# A minibinder for the helix and strand surface of a PF01863 domain protein

A tryptophan sits among leucines, an isoleucine and a tyrosine where a helix meets a pair of strands in the target, a PF01863 domain protein from Selenomonas sp. CM52. This hydrophobic patch, bordered by charged side chains, was the site for a 75-residue minibinder. All structures and binding effects described here were computed, and none was measured.

Target sequence: MKFGRGCNIVLRDGSRLILSLKAQEAESSPAEREALLNEWYRRELARAVPPLLARAETIVGKSAAEWRIKNMKTKWGTCNIRARRIWLNLQLAKYPSACLEYIIIHELTHLWERYHNAHFKSLMDKFCPDWRERKKIINTPLGD

Starting binder sequence: DDDDDDDDDDDADKELQRHIMFRFLEENLDSLLDIASKERTLAFQEPVQGFIMYVSVRLDKDNIFTIILSLKKIQ

Folding the sequences together gives this model.
Amino acid sequence: MKFGRGCNIVLRDGSRLILSLKAQEAESSPAEREALLNEWYRRELARAVPPLLARAETIVGKSAAEWRIKNMKTKWGTCNIRARRIWLNLQLAKYPSACLEYIIIHELTHLWERYHNAHFKSLMDKFCPDWRERKKIINTPLGD
Amino acid sequence: DDDDDDDDDDDADKELQRHIMFRFLEENLDSLLDIASKERTLAFQEPVQGFIMYVSVRLDKDNIFTIILSLKKIQ
Repeated sequence: MKFGRGCNIVLRDGSRLILSLKAQEAESSPAEREALLNEWYRRELARAVPPLLARAETIVGKSAAEWRIKNMKTKWGTCNIRARRIWLNLQLAKYPSACLEYIIIHELTHLWERYHNAHFKSLMDKFCPDWRERKKIINTPLGD
Repeated sequence: DDDDDDDDDDDADKELQRHIMFRFLEENLDSLLDIASKERTLAFQEPVQGFIMYVSVRLDKDNIFTIILSLKKIQ
């Protein structure tokens, strides 16, 4: 297996993960190794988000003016309603695309309803009927 | 729990397995790389959350580390 640079991760059949890394990069500090993984997470989201966002915008009936990736400690995403800008947590790269899709739909739904009230949940039931199941998958303690 | 399997790649166990493998990788990457740098190869298995995780680590002659994680459901 050859690398051009950095860390490469391949997922097979949902049950197999293959990481490849040049030894020079492995001799770096723990912080530098974390940065290599975060670089992969960012590339994976950059690949995965555009098609999921386009689909979610069709389902929700509202469009984001822009989207960005941030490593967040306490949230999976945020929505600035006025700017129509969504932020997606870098850590979403570790979860299946169905979970990423759920978060994208959740943040777009804020363009209809600011608060997590009954109206918001009714919209989510319509836009993403199994959202509670997807939430269970990603609902790990924040701050891990 | 996801029992909808109209598609081979949407298995609920596969979704949980992806999370388990990334968590293990993040928690153990440094130690696996350290061991492989000294011993060139390492293989073992350990139970995790209803699966057996098979772990293989190798440093080849081109100085490339390869880590393979495989999960198999416990019967």

In the starting model, the binder's first helix lay across the patch around target W40, while its third strand paired with the target backbone from S15 to A23. Each variant was made from the current lead, initially this starting design, and compared with it.

## The paired strand and the hydrophobic patch

The first variant combined L59D and L69F, and its predicted binding was much weaker. Binder L59, on the second strand, had only grazed target A23, while binder L69 had made a backbone hydrogen bond to target L17 and rested against it. The variant could not be placed reliably on the target. An aspartate in place of leucine may have disturbed the binder's own packing, or the phenylalanine may have crowded the strand pairing.

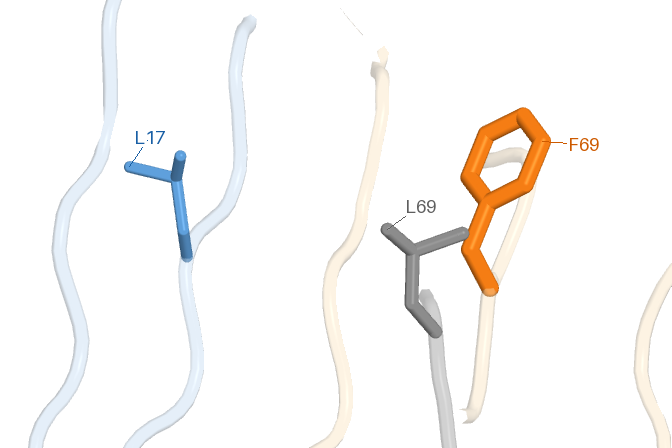
Binder L69F beside target L17, with the old side chain in gray, the new one in orange and target residues in blue. Each close-up shows one of several predicted models, with close polar atoms joined by dashes; the description keeps to bonds found in a majority of the models.

With D1G and F22I, predicted binding was weaker. Binder D1 lay in a loop with no lasting target contact, whereas F22, on the first helix, reached target I9, L11, L17, W40, Y41 and K94. The new binding geometry was uncertain, but F22I is the likelier cause: isoleucine remains hydrophobic, yet lacks the reach and flat face of an aromatic ring.

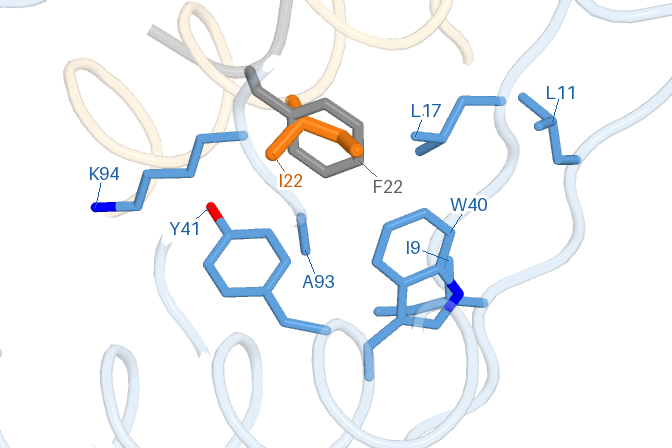
Binder F22I among target I9, L11, L17, W40, Y41 and K94.

I20L and F65Y together gave stronger predicted binding, and this variant became the current lead. Binder position 20, on the first helix, made no regular target contact as either residue. On the third strand, Y65 kept the phenylalanine's backbone hydrogen bond to target L21 and its packing against target A23 and A26. These unchanged contacts did not explain the gain, although leucine generally suits a helix better than isoleucine does.

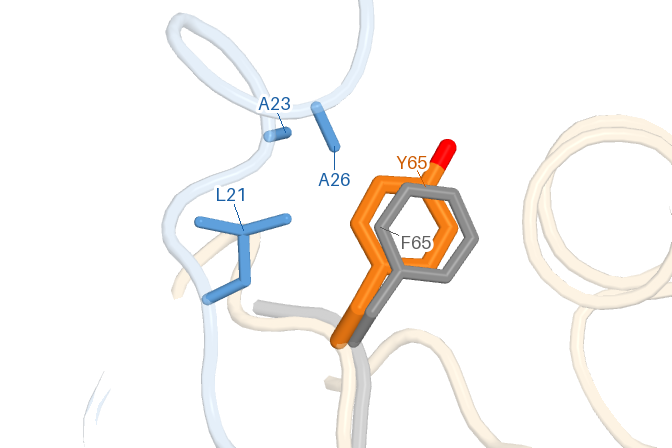
Binder F65Y next to target L21, A23 and A26.

Predicted binding became much weaker with H19I and Y65V. Binder H19, on the first helix, had both hydrogen-bonded to target Y95 and leaned against it, and Y65 had covered target A23 and A26. No dependable model of the complex emerged. Isoleucine cannot make a side-chain hydrogen bond, and valine would cover less of the small alanines than a ring, so either mutation could have contributed.

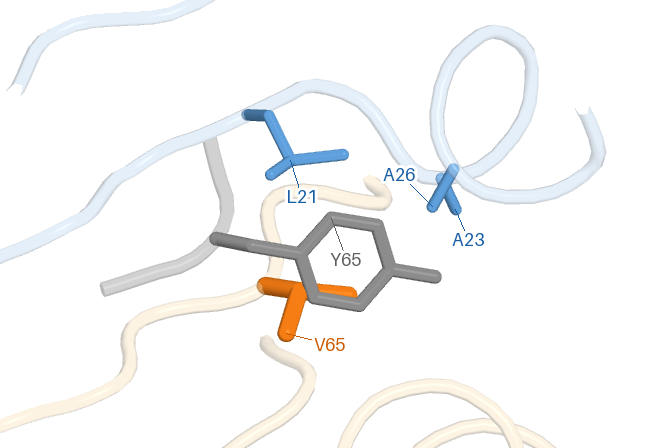
Binder Y65V with target L21, A23 and A26.

E15K with the reversion Y65F left predicted binding about the same, and the current lead was kept. On the first helix, binder K15 lay against target P96 and I137 just as the glutamate had, while F65 reproduced the tyrosine's contacts. Unless the effects cancelled, neither the charge at position 15 nor the hydroxyl at 65 mattered much in this background.

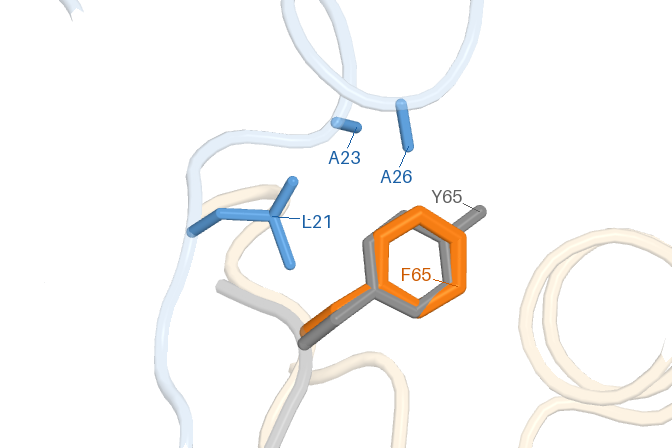
Binder Y65F alongside target L21, A23 and A26.

## The polar rim and the ends of the strand

A variant carrying R18M and S70H had much weaker predicted binding. Binder R18, on the first helix, had hydrogen-bonded to the backbone of target A93 and K94 and lain along target K94 and Y95. Binder S70, on the third strand, had hydrogen-bonded to target R16. The variant's position on the target was unresolved. Methionine keeps much of arginine's length but cannot donate its hydrogen bonds, and histidine may have been too bulky to stand in for serine.

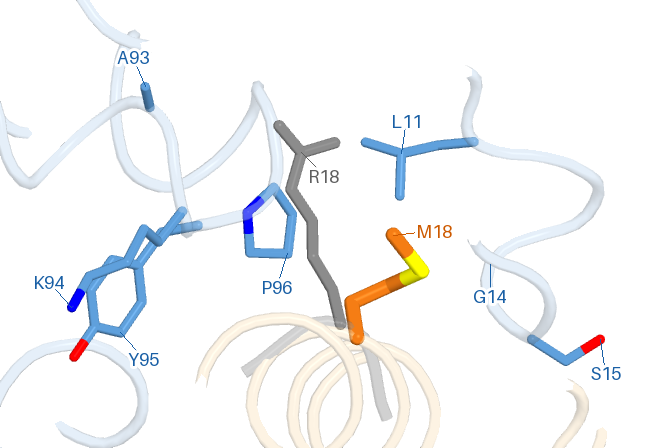
Binder R18M, overlaid on the earlier design's pose, near target A93, K94 and Y95.

S37K and N63G made predicted binding stronger, and both were carried forward. Binder S37, on the first helix, had formed no persistent contact, but the longer lysine reached target E27, where its positive charge would be welcome. At the start of the third strand, G63 preserved the backbone hydrogen bond to target A23. Binder Y65 also gained packing and a hydrogen bond with target E27. Glycine's flexibility may have helped this end settle, though the two mutations were not separated.

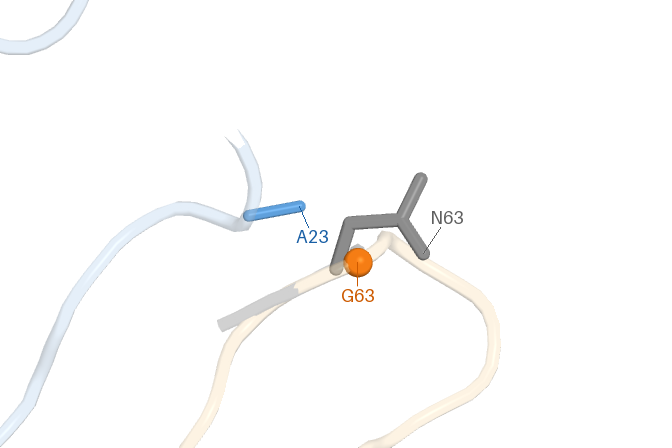
Binder N63G beside target A23.

The pair Q17K and R18I, both on the first helix, weakened predicted binding. Binder K17 still touched target S15, as the glutamine had. Binder I18, however, lost the arginine's hydrogen bonds to the backbone of target A93 and Y95 and its packing on target K94 and Y95. It met target G14 instead, as did binder K14. These nonpolar contacts seem to have been a poor exchange for an arginine anchored to the target backbone.

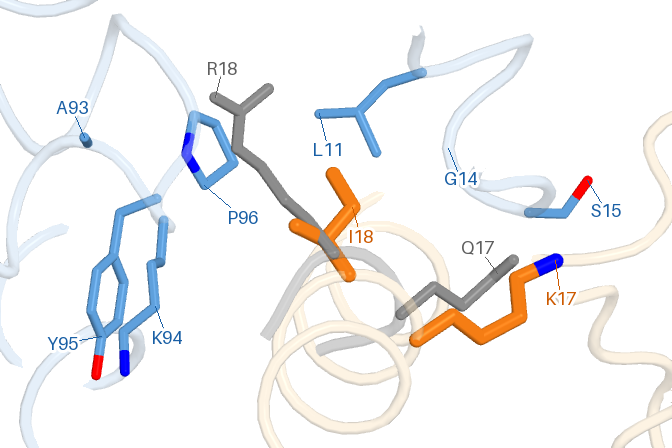
Binder R18I and Q17K around target G14, S15, A93, K94 and Y95.

For M21R with E26D, again on the first helix, predicted binding was much weaker. Binder M21 had rested on target S15, R16 and L17. The arginine kept the latter two and added a salt bridge to target D13 and a hydrogen bond to the backbone of target G14. Binder D26 retained the salt bridge to target K94 but lost the glutamate's hydrogen bond to target Y41. Binder H19 and L69 gained contacts, while Q17 and R18 lost packing. The new polar contacts apparently could not offset a shortened acid, a charge beside target L17, or both.

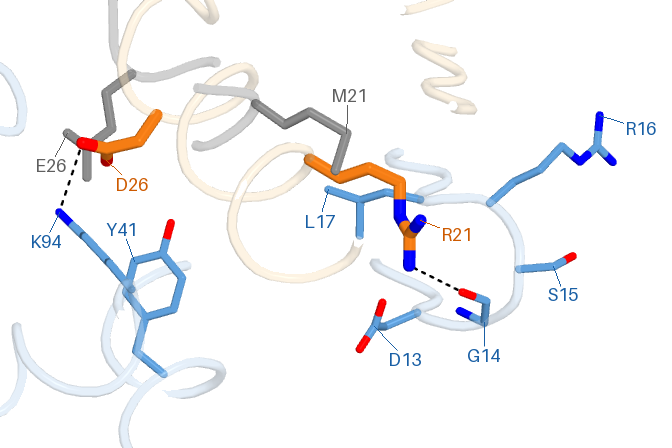
Binder M21R and E26D with target D13, G14, L17, Y41 and K94.

On the third strand, T66L and L69V led to weaker predicted binding. Binder position 66 only skimmed target I18, L19 and S20 as either residue, and V69 kept the backbone hydrogen bond to target L17. Farther away, binder L33 lost its contact with target A26. That could reflect a shift in how the binder's sheet supported its helix, but the local contacts offered no clear explanation.

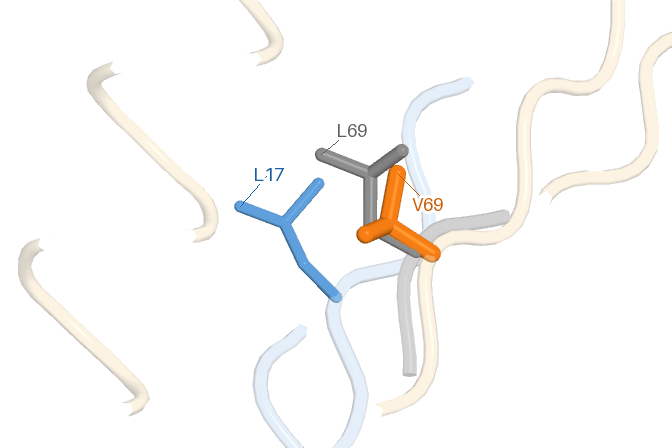
Binder L69V next to target L17.

## The helix face and its flanks

M21I combined with Y65M produced much weaker predicted binding. Binder M21 had stretched across target S15, R16 and L17, and Y65 had covered target A23, A26 and E27 while hydrogen-bonding to the glutamate. No trustworthy pose was obtained. A shorter, branched residue at 21 may fit the target strand poorly, and methionine at 65 offers neither a ring nor a hydroxyl.

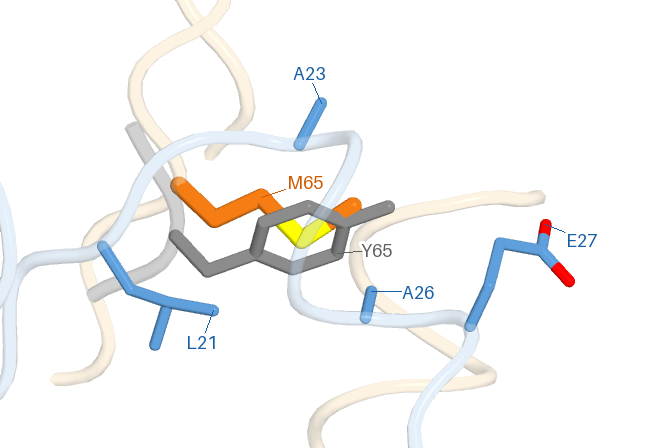
Binder Y65M near target L21, A23, A26 and E27.

When R18W and F22E were introduced, predicted binding was much weaker. They replaced the arginine bonded to the backbone of target A93 and Y95 and the ring lodged in the patch around target W40, and the resulting arrangement was uncertain. Burying a glutamate among hydrophobic side chains is usually costly, and a rigid tryptophan is unlikely to reproduce arginine's hydrogen bonds.

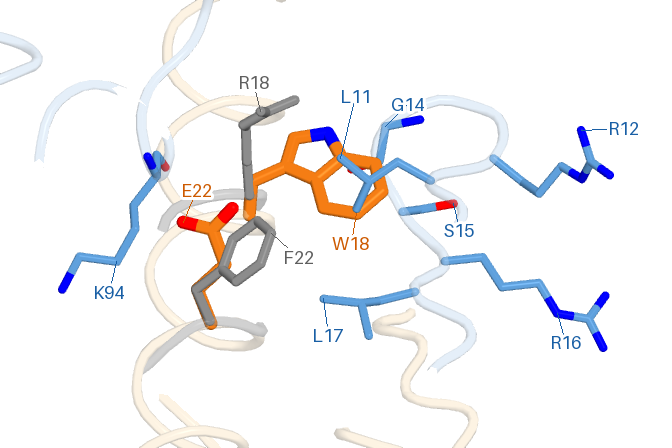
Binder R18W and F22E, overlaid on the earlier design's pose, near target L11, G14, L17 and K94.

Weaker predicted binding followed E15W and L69F. Binder W15 added target Y95 and T140 to the existing contacts with P96 and I137, and F69 packed against target L17 while keeping its backbone hydrogen bond. However, binder L25 lost target L17, binder L29 lost target R33, and binder R18 traded a backbone partner, target Y95, for K94. The extra bulk may have nudged the helix out of place. Since L69F allowed a defined pose here, L59D may have mattered in the first variant, although the backgrounds differed.

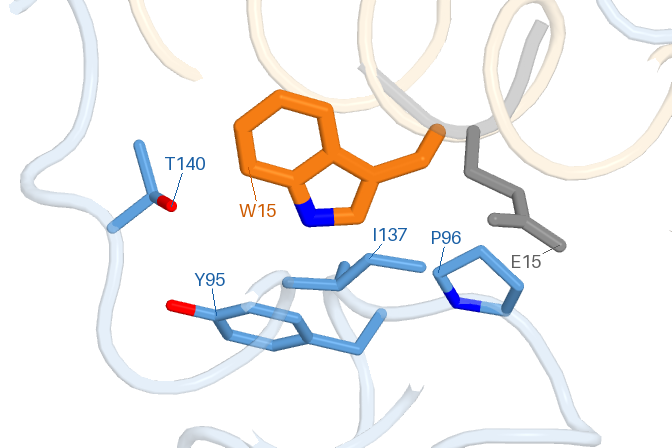
Binder E15W against target Y95, P96, I137 and T140.

F22M and D34Q resulted in weaker predicted binding. Binder M22 still touched target L17, W40 and Y41, but no longer I9, L11 or K94. Farther along the helix, Q34 lost the aspartate's salt bridge to target R33. Binder R18 moved from target K94 and Y95 toward L11, while binder E15 and R23 gained hydrogen bonds to the backbone of target S97 and G143, respectively. Incomplete filling of the patch and the lost charge pair were both plausible causes.

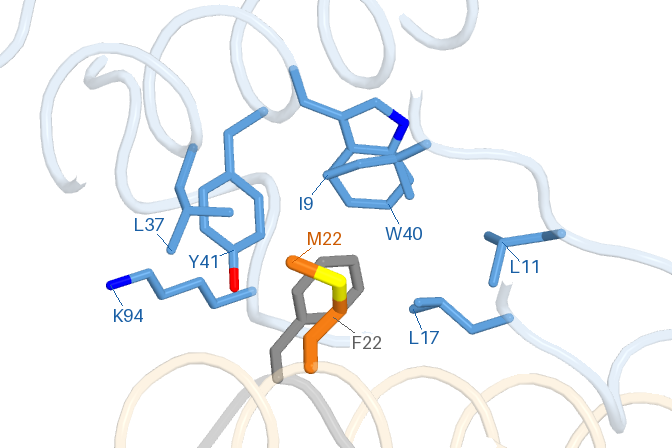
Binder F22M among target I9, L11, L17, W40, Y41 and K94.

Predicted binding was essentially unchanged by E15D and I68M, and the variant was not adopted. Binder D15 kept the contacts with target P96 and I137. On the third strand, M68 still lay on target I18 but no longer touched target R16. Both positions seemed able to accept a modest change of shape.

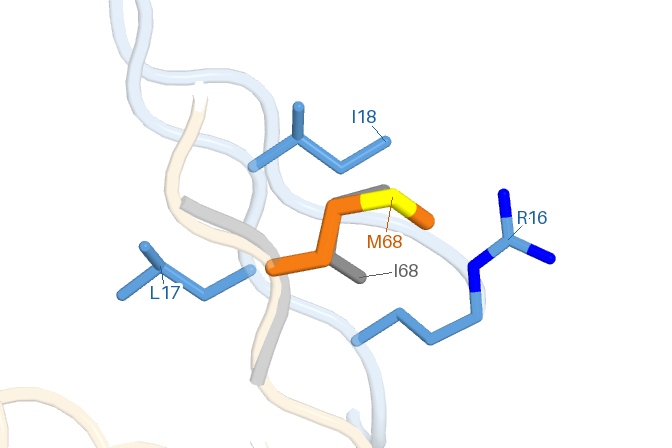
Binder I68M beside target R16, L17 and I18.

## The charged edges of the helix

E26Y and K37G made predicted binding much weaker. Binder E26 had linked target Y41 and K94 through a hydrogen bond and a salt bridge, and K37 had rested on target E27. The variant had no well-defined placement. Tyrosine cannot supply the charge that pairs with the target lysine, while glycine removes the side chain at 37 and tends to loosen a helix.

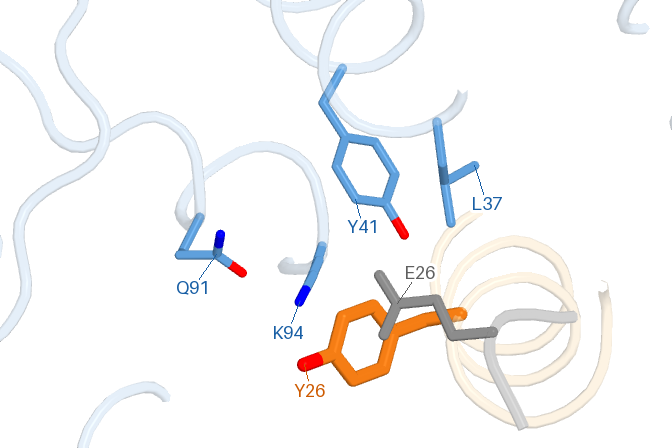
Binder E26Y near target L37, Y41, Q91 and K94.

The variant with L25E and G63Y showed much weaker predicted binding. Binder L25, on the first helix, had packed on target L17 and L19, and G63 had made a backbone hydrogen bond to target A23. The modelled complex was too uncertain to assign new contacts. A carboxylate facing those leucines would probably be unfavorable, and tyrosine may have strained or crowded the start of the strand.

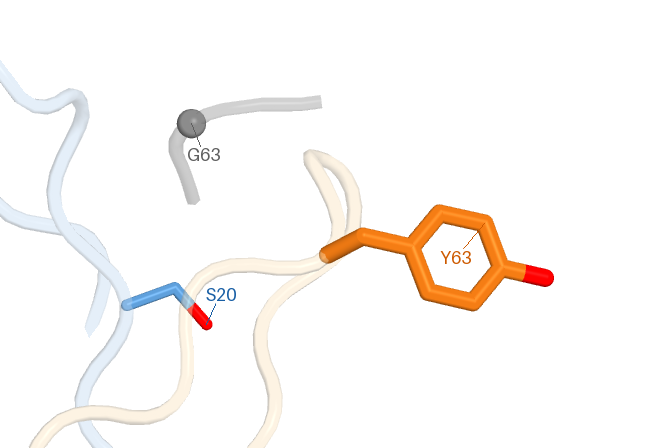
Binder G63Y, overlaid on the earlier design's pose, near target S20.

With E15D and L16I, predicted binding was stronger, and the variant became the current lead. Binder D15 kept target I137 but lost P96, and its helical neighbor at 16 had no consistent target contact before or after. The gains appeared elsewhere: binder L20 and the loop residue Q49 met target L142, and Q49 hydrogen-bonded to the backbone of target G143. Because E15D had made little difference alongside I68M, L16I may have helped indirectly, but it was never tested alone.

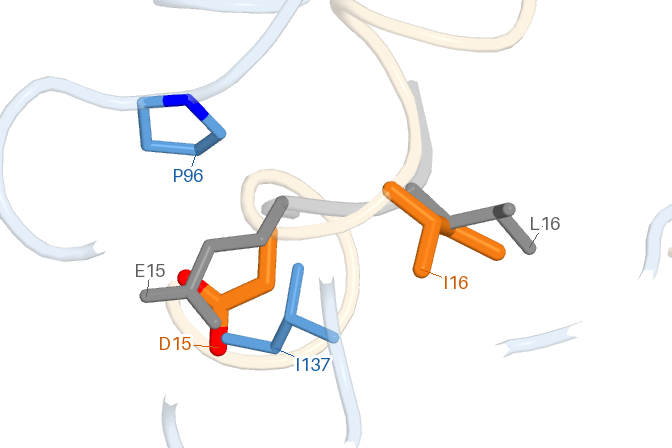
Binder E15D and L16I near target P96 and I137.

E26D paired with I68V gave much weaker predicted binding. Binder D26 kept the hydrogen bond to target Y41 and the salt bridge to target K94, but stopped packing against Y41. Binder V68 retained the isoleucine's contacts with target R16 and I18. Binder R18 lost its packing on target K94 and Y95, D15 shifted from target I137 to P96, and L25 gained target L37. Both variants with E26D lost that R18 packing, suggesting that the shorter acid reached its partners at the cost of displacing the helix.

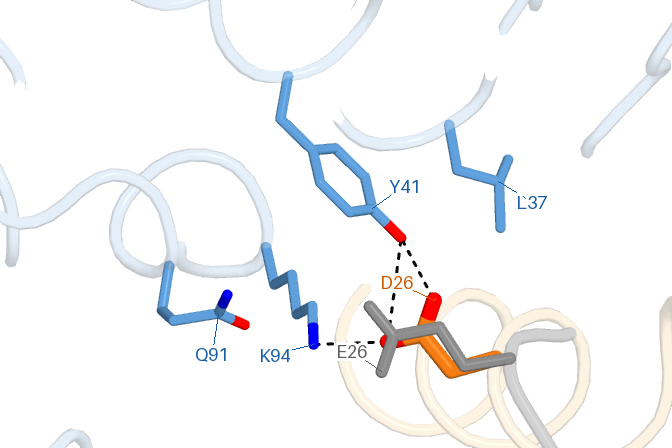
Binder E26D with target L37, Y41, Q91 and K94.

## The assembled interface

The best design carried E15D, L16I, I20L, S37K, N63G and F65Y. Its predicted binding was much stronger than that of the start, and its interface was modelled with confidence.

Final binder sequence: DDDDDDDDDDDADKDIQRHLMFRFLEENLDSLLDIAKKERTLAFQEPVQGFIMYVSVRLDKDGIYTIILSLKKIQ

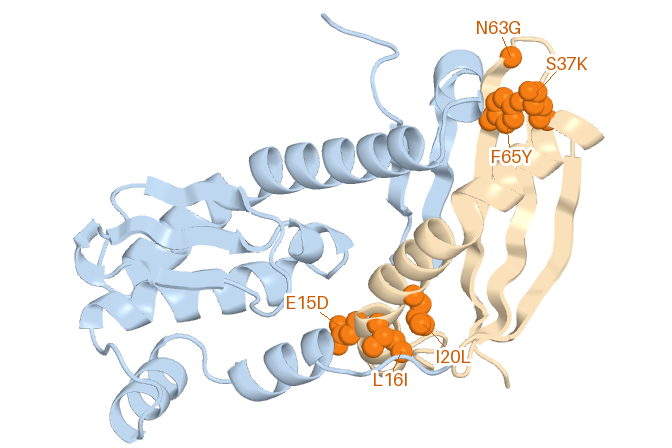
The whole final complex, with the target in pale blue, the binder in pale orange and side chains that differ from the start as orange spheres.

The predictions favor a helix that covers the hydrophobic patch, held beside a strand whose backbone pairs with target S15, L17, L19, L21 and A23. They favor phenylalanine at binder 22 against target W40 and Y41, flanked by methionine at 21 and leucine at 25 over target L17. On the strand, the preferred residues were an aromatic at 65 over target A23 and A26, leucine at 69 and glycine at 63.

Around that center, the models favor polar side chains of the right length. Binder R18 bonded to the backbone of target A93 and Y95 and, in the best design, formed a salt bridge with target E44. Binder H19 met target Y95, and glutamate at binder 26 linked target Y41 and K94. Acids at binder 30 and 34 paired with target R33, while binder K37 and Y65 engaged target E27. Binder L20 and Q49 extended the interface to target L142.

Because mutations came in pairs, each individual preference remains an inference. Taken together, the predictions argue against charges at binder 21, 22 or 25, losing the ring at 22 or 65, a hydrophobic replacement for R18, and shortening or neutralizing E26. Position 15 appeared tolerant of either charge, but extra bulk there and at 69 added contacts while predicted binding weakened.